The target is effector-associated constant component EACC1, from Streptomyces.

Target sequence: MTTTEAAPVAFEITLPDGGRVPDGLRVFIARDPSLRGAVRAQWEPRRVQGGTLGDGLDVLTLAVTGVLALPSAIETVKRWVSSQGGEAASVVISRDGVSVTISGVEDAEQLQNLAAALLPSSSASVEELGDQDPSAVS

Starting binder sequence: SSEELEEEAKTRAFIIRRTSSIGKYALDLLKAGKMKNKTMPVMLQNELGIYDITMTYDYEDGKPVFYFRVVHKGRTRTFRVTFN

Folding the sequences together gives this model.
Amino acid sequence: MTTTEAAPVAFEITLPDGGRVPDGLRVFIARDPSLRGAVRAQWEPRRVQGGTLGDGLDVLTLAVTGVLALPSAIETVKRWVSSQGGEAASVVISRDGVSVTISGVEDAEQLQNLAAALLPSSSASVEELGDQDPSAVS
Amino acid sequence: SSEELEEEAKTRAFIIRRTSSIGKYALDLLKAGKMKNKTMPVMLQNELGIYDITMTYDYEDGKPVFYFRVVHKGRTRTFRVTFN
């Protein structure tokens, strides 16, 4: 009896240099009622490729249930970043080797696009175009 | 070289996975009547660097088709993505 499609997907949040974000972000996410039941934020030990990493290095992890909750989680992260004084502050959200940067200046559509870039792969038919006349990407 | 072929394969697989995910999201927006712009820019990265991606869509035989322009390491590639 396996859980069918409600399994959470985990995302890591770091500073751009890979460093630990302030705990205030975890608290801000935890207190957002729009994320209750769909997003859980907690510190997790960081694993490096190929082994166990040192126990003193934690990373903020979001467990997101349901792909539609990810945009909301990213919006909450953006709001926190905006509240931090507005300058050059940013955080990086990553999963499975894919990263996006949240700088606090994104509009709602940009946040949706960033969420879409982080989602697990979908089944699609993909063809790389050569000399064909592709539609303009304006 | 063998190293260049492996990097090309990794880059292509990454692009296929990411364009599939972005395309599915765009498809869901279209079905819900919530797609507001005809282009969808996004920048993302992996261990091989930065990918600047722009998606647009069109209809072929009444079905949406998604076109992706991907710029990575100075090379521009175009992909056509569909769902059944």

All structures and binding effects here are computed and would need confirming by experiment.

## Positions 21 and 47

Problem: Where does the variant changing binder serine 21 to leucine and glutamate 47 to arginine land relative to the starting design?

Solution: Far below it in predicted binding. Ser21, in the binder's helix, originally hydrogen bonds to the backbone of target Leu119, Pro120 and Ser121, while binder loop residue Glu47 only grazes target Gly97. The variant cannot be placed reliably. Leucine may be too bulky, but neither replacement is tested alone.

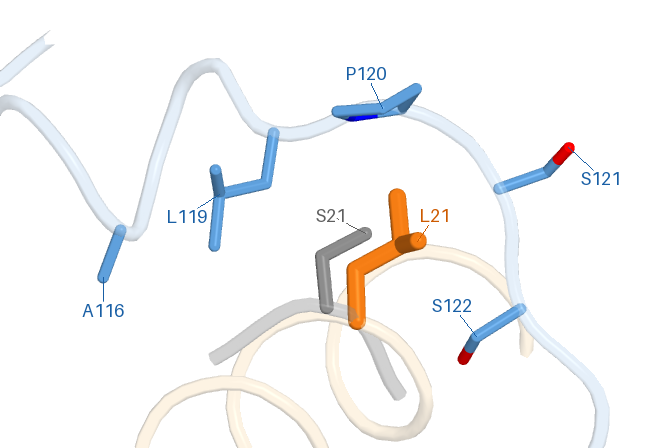
Serine 21 to leucine, old side chain gray and new orange, with target residues including Leu119, Pro120 and Ser121 in blue. Here and below, any dashes link polar atoms that lie close in one sampled model; the text follows the consensus of the predictions, so the two can differ.

## Position 40

Problem: I'm curious whether changing binder methionine 40 to alanine leaves the target bound more firmly.

Solution: No, less firmly than with the starting design, by prediction. In the binder's first strand, Met40 rests against target Asn113, which alanine hardly reaches. The lost packing probably outweighs a new salt bridge between binder Arg80 and target Glu127.

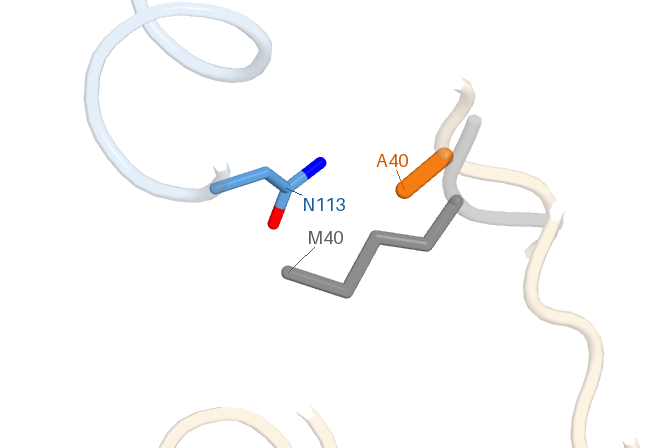
Methionine 40 to alanine, with target Asn113.

## Position 18

Problem: Is it true, as my colleague thinks, that changing binder arginine 18 to lysine weakens binding?

Solution: Yes, predicted binding falls far below the starting design's. From the binder's helix, Arg18 lies against target Val98 and hydrogen bonds to target Ser121 and the backbone of Ala117 and Leu119. The variant yields no dependable bound structure. Lysine keeps the charge but probably cannot reproduce the hydrogen bonds of arginine's branched tip.

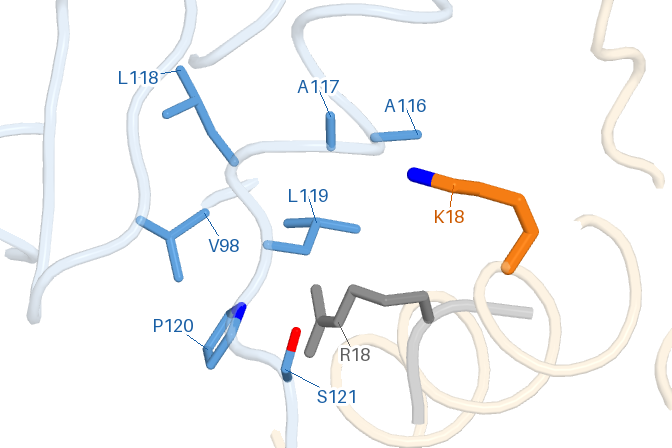
Arginine 18 to lysine, with target Val98, Ala117, Leu119 and Ser121.

## Positions 22 and 46

Problem: Where does changing binder isoleucine 22 to valine and asparagine 46 to threonine land relative to the starting design?

Solution: Far below it, as computed. Binder helix position 22 keeps its contact with target Ala117 and adds Ala116, while loop position 46 skims target Gly97 either way. These contacts do not explain the drop.

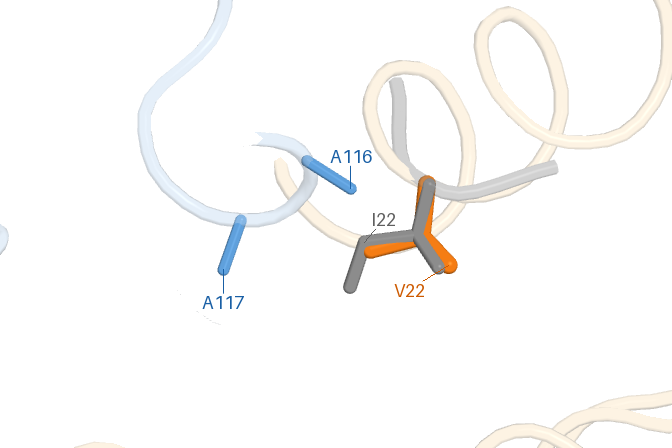
Isoleucine 22 to valine, with target Ala116 and Ala117.

## Position 21

Problem: I would appreciate your insight: does changing binder serine 21 to alanine hold the target more firmly than the starting design?

Solution: Yes, more firmly by prediction, and this variant becomes the current lead. Serine's hydrogen bonds to the target backbone give way to packing against target Leu119. A small nonpolar side chain seems to suit this spot, perhaps because burying a hydroxyl costs more than its bonds repay.

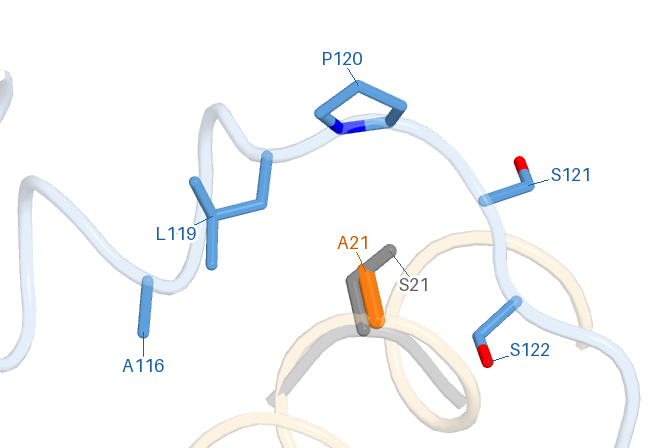
Serine 21 to alanine, with target Leu119, Pro120 and Ser121.

## Positions 37 and 41

Problem: My colleague thinks changing binder asparagine 37 to serine and proline 41 to glutamine weakens the current lead. Is that true?

Solution: No, predicted binding is stronger, and both replacements carry forward. Binder loop position 37 loses its hydrogen bond to target Glu109, strand position 41 keeps its backbone bond to target Asn113, and neighboring Val42 gains contact with target Ala117. Removing proline may relax the strand, but neither replacement can take sole credit.

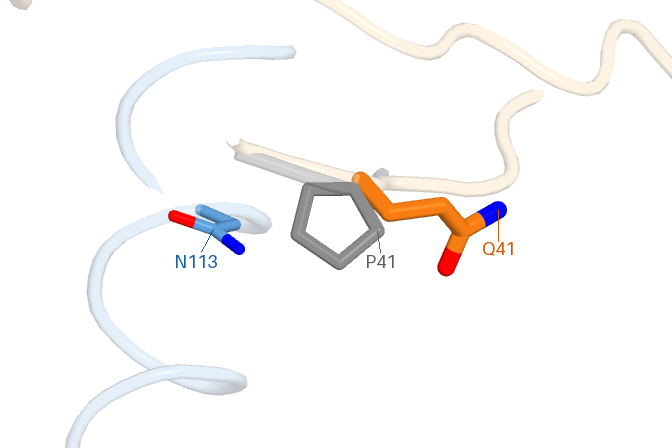
Proline 41 to glutamine, with target Asn113.

## Position 44

Problem: Where does the binder's leucine 44 to tyrosine variant land relative to the current lead?

Solution: Far below it in modelled binding. Both first-strand side chains touch target Val98 and Ala117, and tyrosine adds a hydrogen bond to the latter's backbone. However, binder Phe14 and Arg18 lose target Val98, and binder Ile22 loses target Ala117. The larger ring probably pries the binder's helix away.

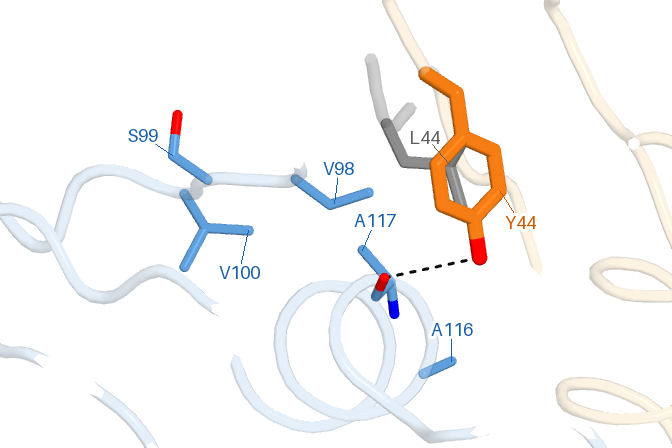
Leucine 44 to tyrosine, with target Val98 and Ala117.

## Position 81

Problem: I wonder whether changing binder valine 81 to phenylalanine tightens the current lead's hold.

Solution: No, the predicted hold is much weaker. This fourth-strand position keeps target Val126 and adds Ala124, but binder Ile16 and Gln45 stop packing against target Val126 and Ser99, respectively. The ring seems to crowd a surface that compact valine already fits.

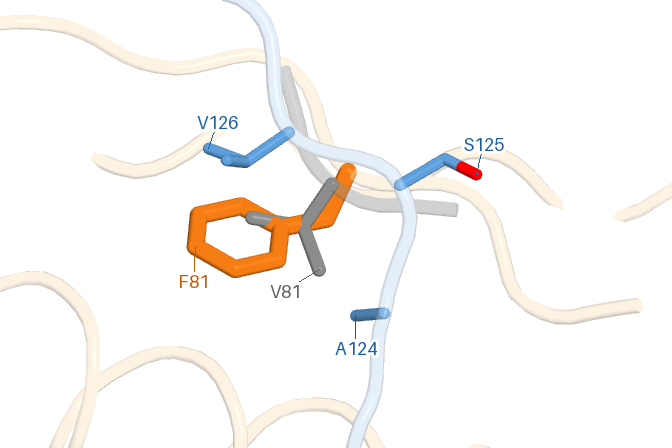
Valine 81 to phenylalanine, with target Ala124 and Val126.

## Positions 77 and 80

Problem: Does changing binder arginine 77 to asparagine and arginine 80 to tyrosine weaken the current lead, as my colleague suspects?

Solution: Yes, greatly, according to the prediction. In the binder's fourth strand, position 77 loses its marginal contacts. Position 80 gives up its salt bridge and backbone pairing with target Glu127, pairing with Gly130 instead. The binder shifts and loses helix contacts, suggesting a slipped strand, though either replacement could be responsible.

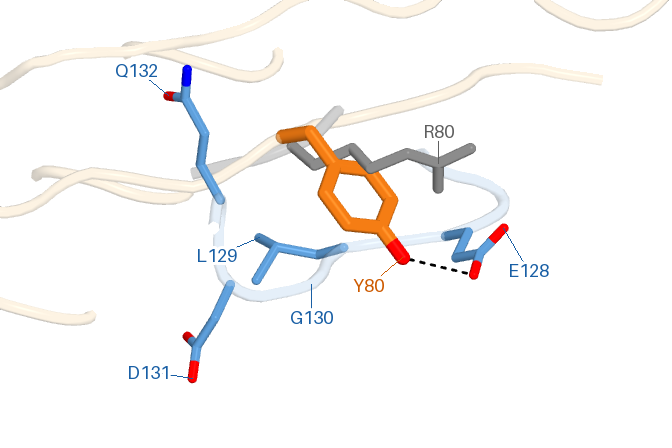
Arginine 80 to tyrosine, with the old binder laid onto the new pose, beside target Glu128 and Gly130.

## Position 45

Problem: Where does the binder's glutamine 45 to glutamate variant stand against the current lead?

Solution: Below it, by prediction. This first-strand position keeps its backbone pairing with target Ser99 but no longer packs against it. Lost packing or the added charge may be the cost in this setting.

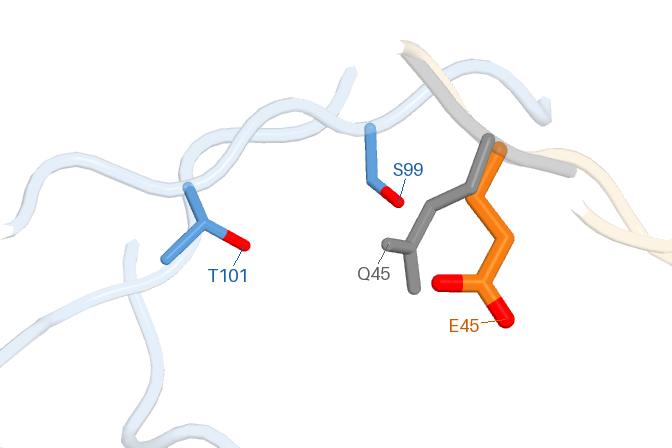
Glutamine 45 to glutamate, with target Ser99 and Thr101.

## Position 83

Problem: I'm curious whether changing binder phenylalanine 83 to leucine holds the target more firmly than the current lead.

Solution: No, about as firmly, as modelled, and it is not kept. In the binder's tail, phenylalanine touches target Ser123 and Ala124, whereas leucine reaches only Ala124. The aromatic ring appears dispensable.

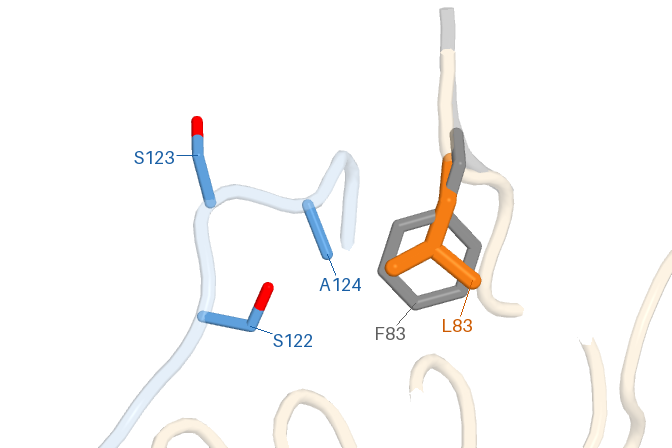
Phenylalanine 83 to leucine, with target Ser123 and Ala124.

## Position 76

Problem: My colleague expects the binder's threonine 76 to lysine variant to bind more poorly. What is your opinion?

Solution: Predicted binding is comparable, so the current lead stays. This fourth-strand position loses its backbone pairing with target Gln132, and binder Arg75 loses its salt bridges. New contacts from binder Ser20 to target Ser122 and binder Thr78 to target Leu129 may compensate.

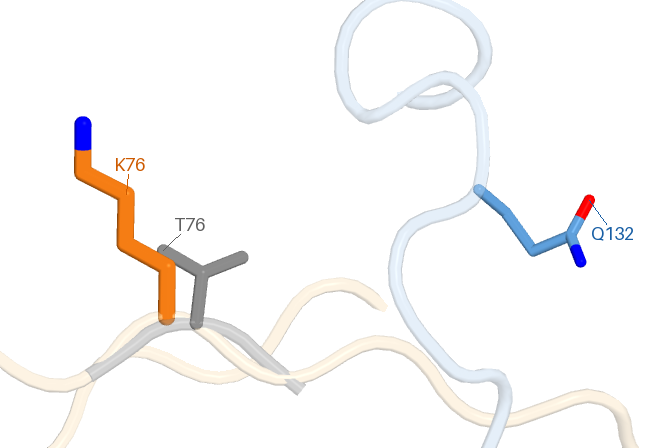
Threonine 76 to lysine, with target Gln132.

## Position 29

Problem: Where does the binder's leucine 29 to arginine variant land relative to the current lead?

Solution: Above it in predicted binding, so it becomes the current lead. Leucine at this helix position makes no lasting target contact, and arginine only brushes target Gln112. The contacts leave the gain unexplained, though a polar residue may suit the interface rim.

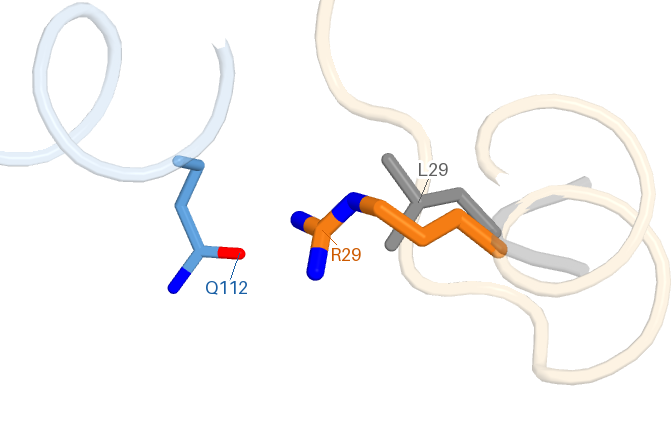
Leucine 29 to arginine, with target Gln112.

## Position 40 again

Problem: I would welcome your insight on whether changing binder methionine 40 to asparagine gives firmer binding.

Solution: No, computed binding is about as firm, and the current lead stays. Asparagine preserves this strand's packing against target Asn113, which alanine largely lost. Reaching that residue seems to matter more than being hydrophobic.

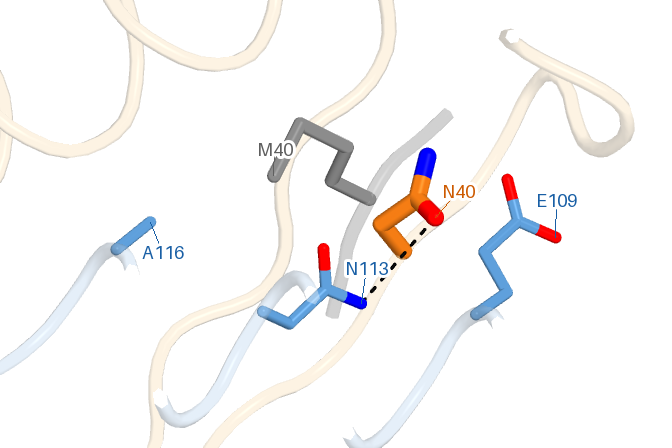
Methionine 40 to asparagine, with target Glu109, Asn113 and Ala116.

## Position 12

Problem: Is it true, as my colleague thinks, that changing binder arginine 12 to lysine weakens the current lead?

Solution: No, predicted binding is comparable, and arginine stays. From the binder's helix, lysine loses the packing against target Glu128 but keeps the salt bridge, and binder Arg77 adds another to that glutamate. Positive charge appears sufficient here, unlike at position 18.

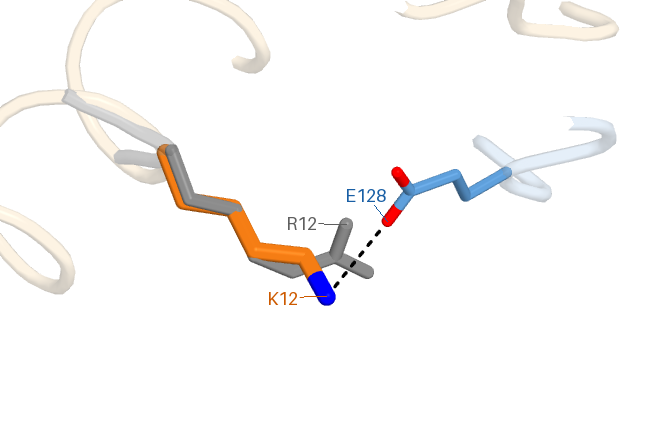
Arginine 12 to lysine, with target Glu128.

## Position 41

Problem: Where does the binder's glutamine 41 to serine variant land relative to the current lead?

Solution: On par, by prediction, and it is not adopted. Both residues hydrogen bond to target Asn113 through the strand's backbone, which probably explains why the shorter side chain matters little.

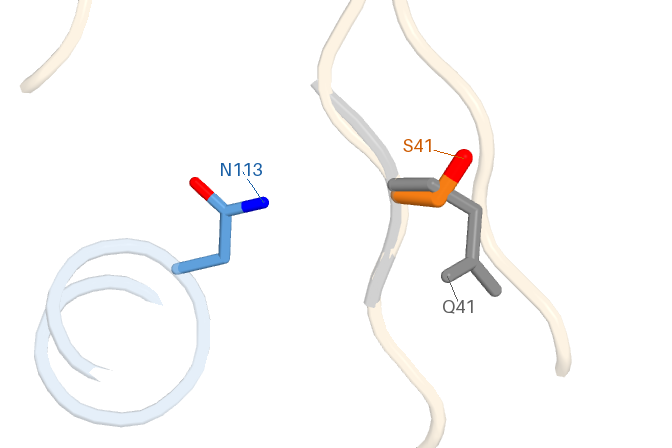
Glutamine 41 to serine, with target Asn113.

## Positions 25 and 45

Problem: I'm curious whether changing binder tyrosine 25 to asparagine and glutamine 45 to glutamate holds the target more firmly.

Solution: No, about as firmly by prediction, so the current lead stays. Binder helix position 25 lets go of target Gln112 but keeps Ala116 and Leu119, while binder Glu45 retains only backbone pairing with target Ser99. Glutamate alone was unfavorable earlier, so new contacts from binder Arg29 to target Gln112 and binder Arg77 to target Glu128 may compensate.

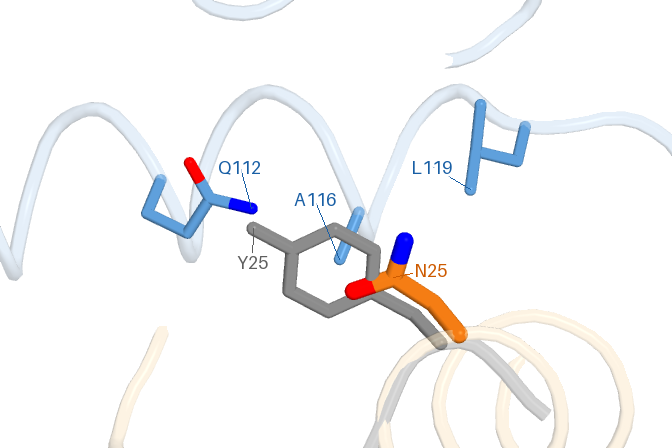
Tyrosine 25 to asparagine, with target Gln112, Ala116 and Leu119.

## Positions 40 and 45

Problem: Does changing binder methionine 40 to tyrosine and glutamine 45 to tyrosine weaken the current lead, as my colleague believes?

Solution: Yes, the prediction agrees with your colleague. In the binder's first strand, position 40 still meets target Asn113, while position 45 trades its side-chain hydrogen bond to target Ser99 for contact with Val100. That trade or either ring's bulk could be the cause.

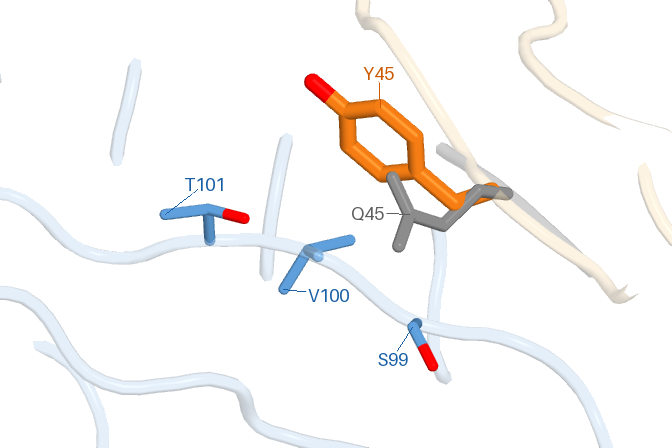
Glutamine 45 to tyrosine, with target Ser99 and Val100.

## Position 75

Problem: Where does the binder's arginine 75 to lysine variant stand against the current lead?

Solution: On par in predicted binding, and it is not kept. This fourth-strand position loses its salt bridges to target Asp131 and Asp133. They may contribute little, or be offset as binder Arg77 and Thr78 engage target Glu128 and Leu129.

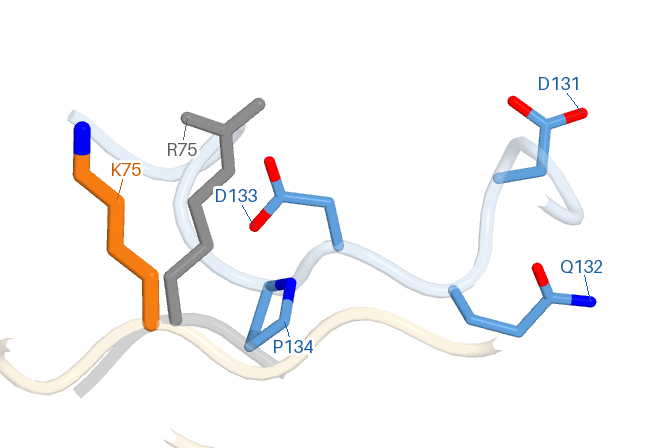
Arginine 75 to lysine, with target Asp131 and Asp133.

## What the target wants

The best design combines serine 21 to alanine, leucine 29 to arginine, asparagine 37 to serine and proline 41 to glutamine. It is predicted to bind far better than the start, with a confidently modelled interface.

Its sequence: SSEELEEEAKTRAFIIRRTSAIGKYALDRLKAGKMKSKTMQVMLQNELGIYDITMTYDYEDGKPVFYFRVVHKGRTRTFRVTFN

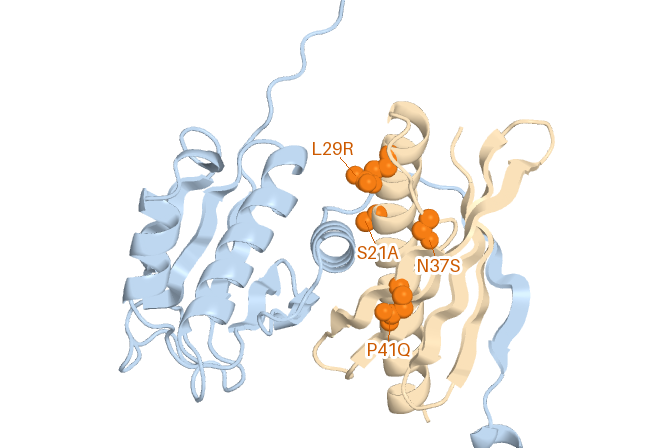
The whole complex, target pale blue and binder pale orange, with side chains that differ from the start as orange spheres.

The predictions favor a binder that pairs one strand with target Ser99 and another with target Ser125, Glu127 and Leu129, while laying its helix against target Ala116 through Ser122. On that binder helix they favor a positive charge at 12, arginine at 18 and 29, and alanine at 21. On the binder's strands they favor a side chain at 40 that reaches target Asn113, glutamine at 45, and modest aliphatic residues at 44 and 81. Binder Ser37 with Gln41 or Ser41 is supported only as a combination, as is retaining Ile22 with Asn46, or Arg77 with Arg80.

The predictions disfavor aromatic rings at binder positions 44 and 81, alanine at 40 and lysine at 18, while positions 75, 76 and 83 appear more forgiving. A replacement that adds a local contact can still lower predicted binding if it dislodges the helix.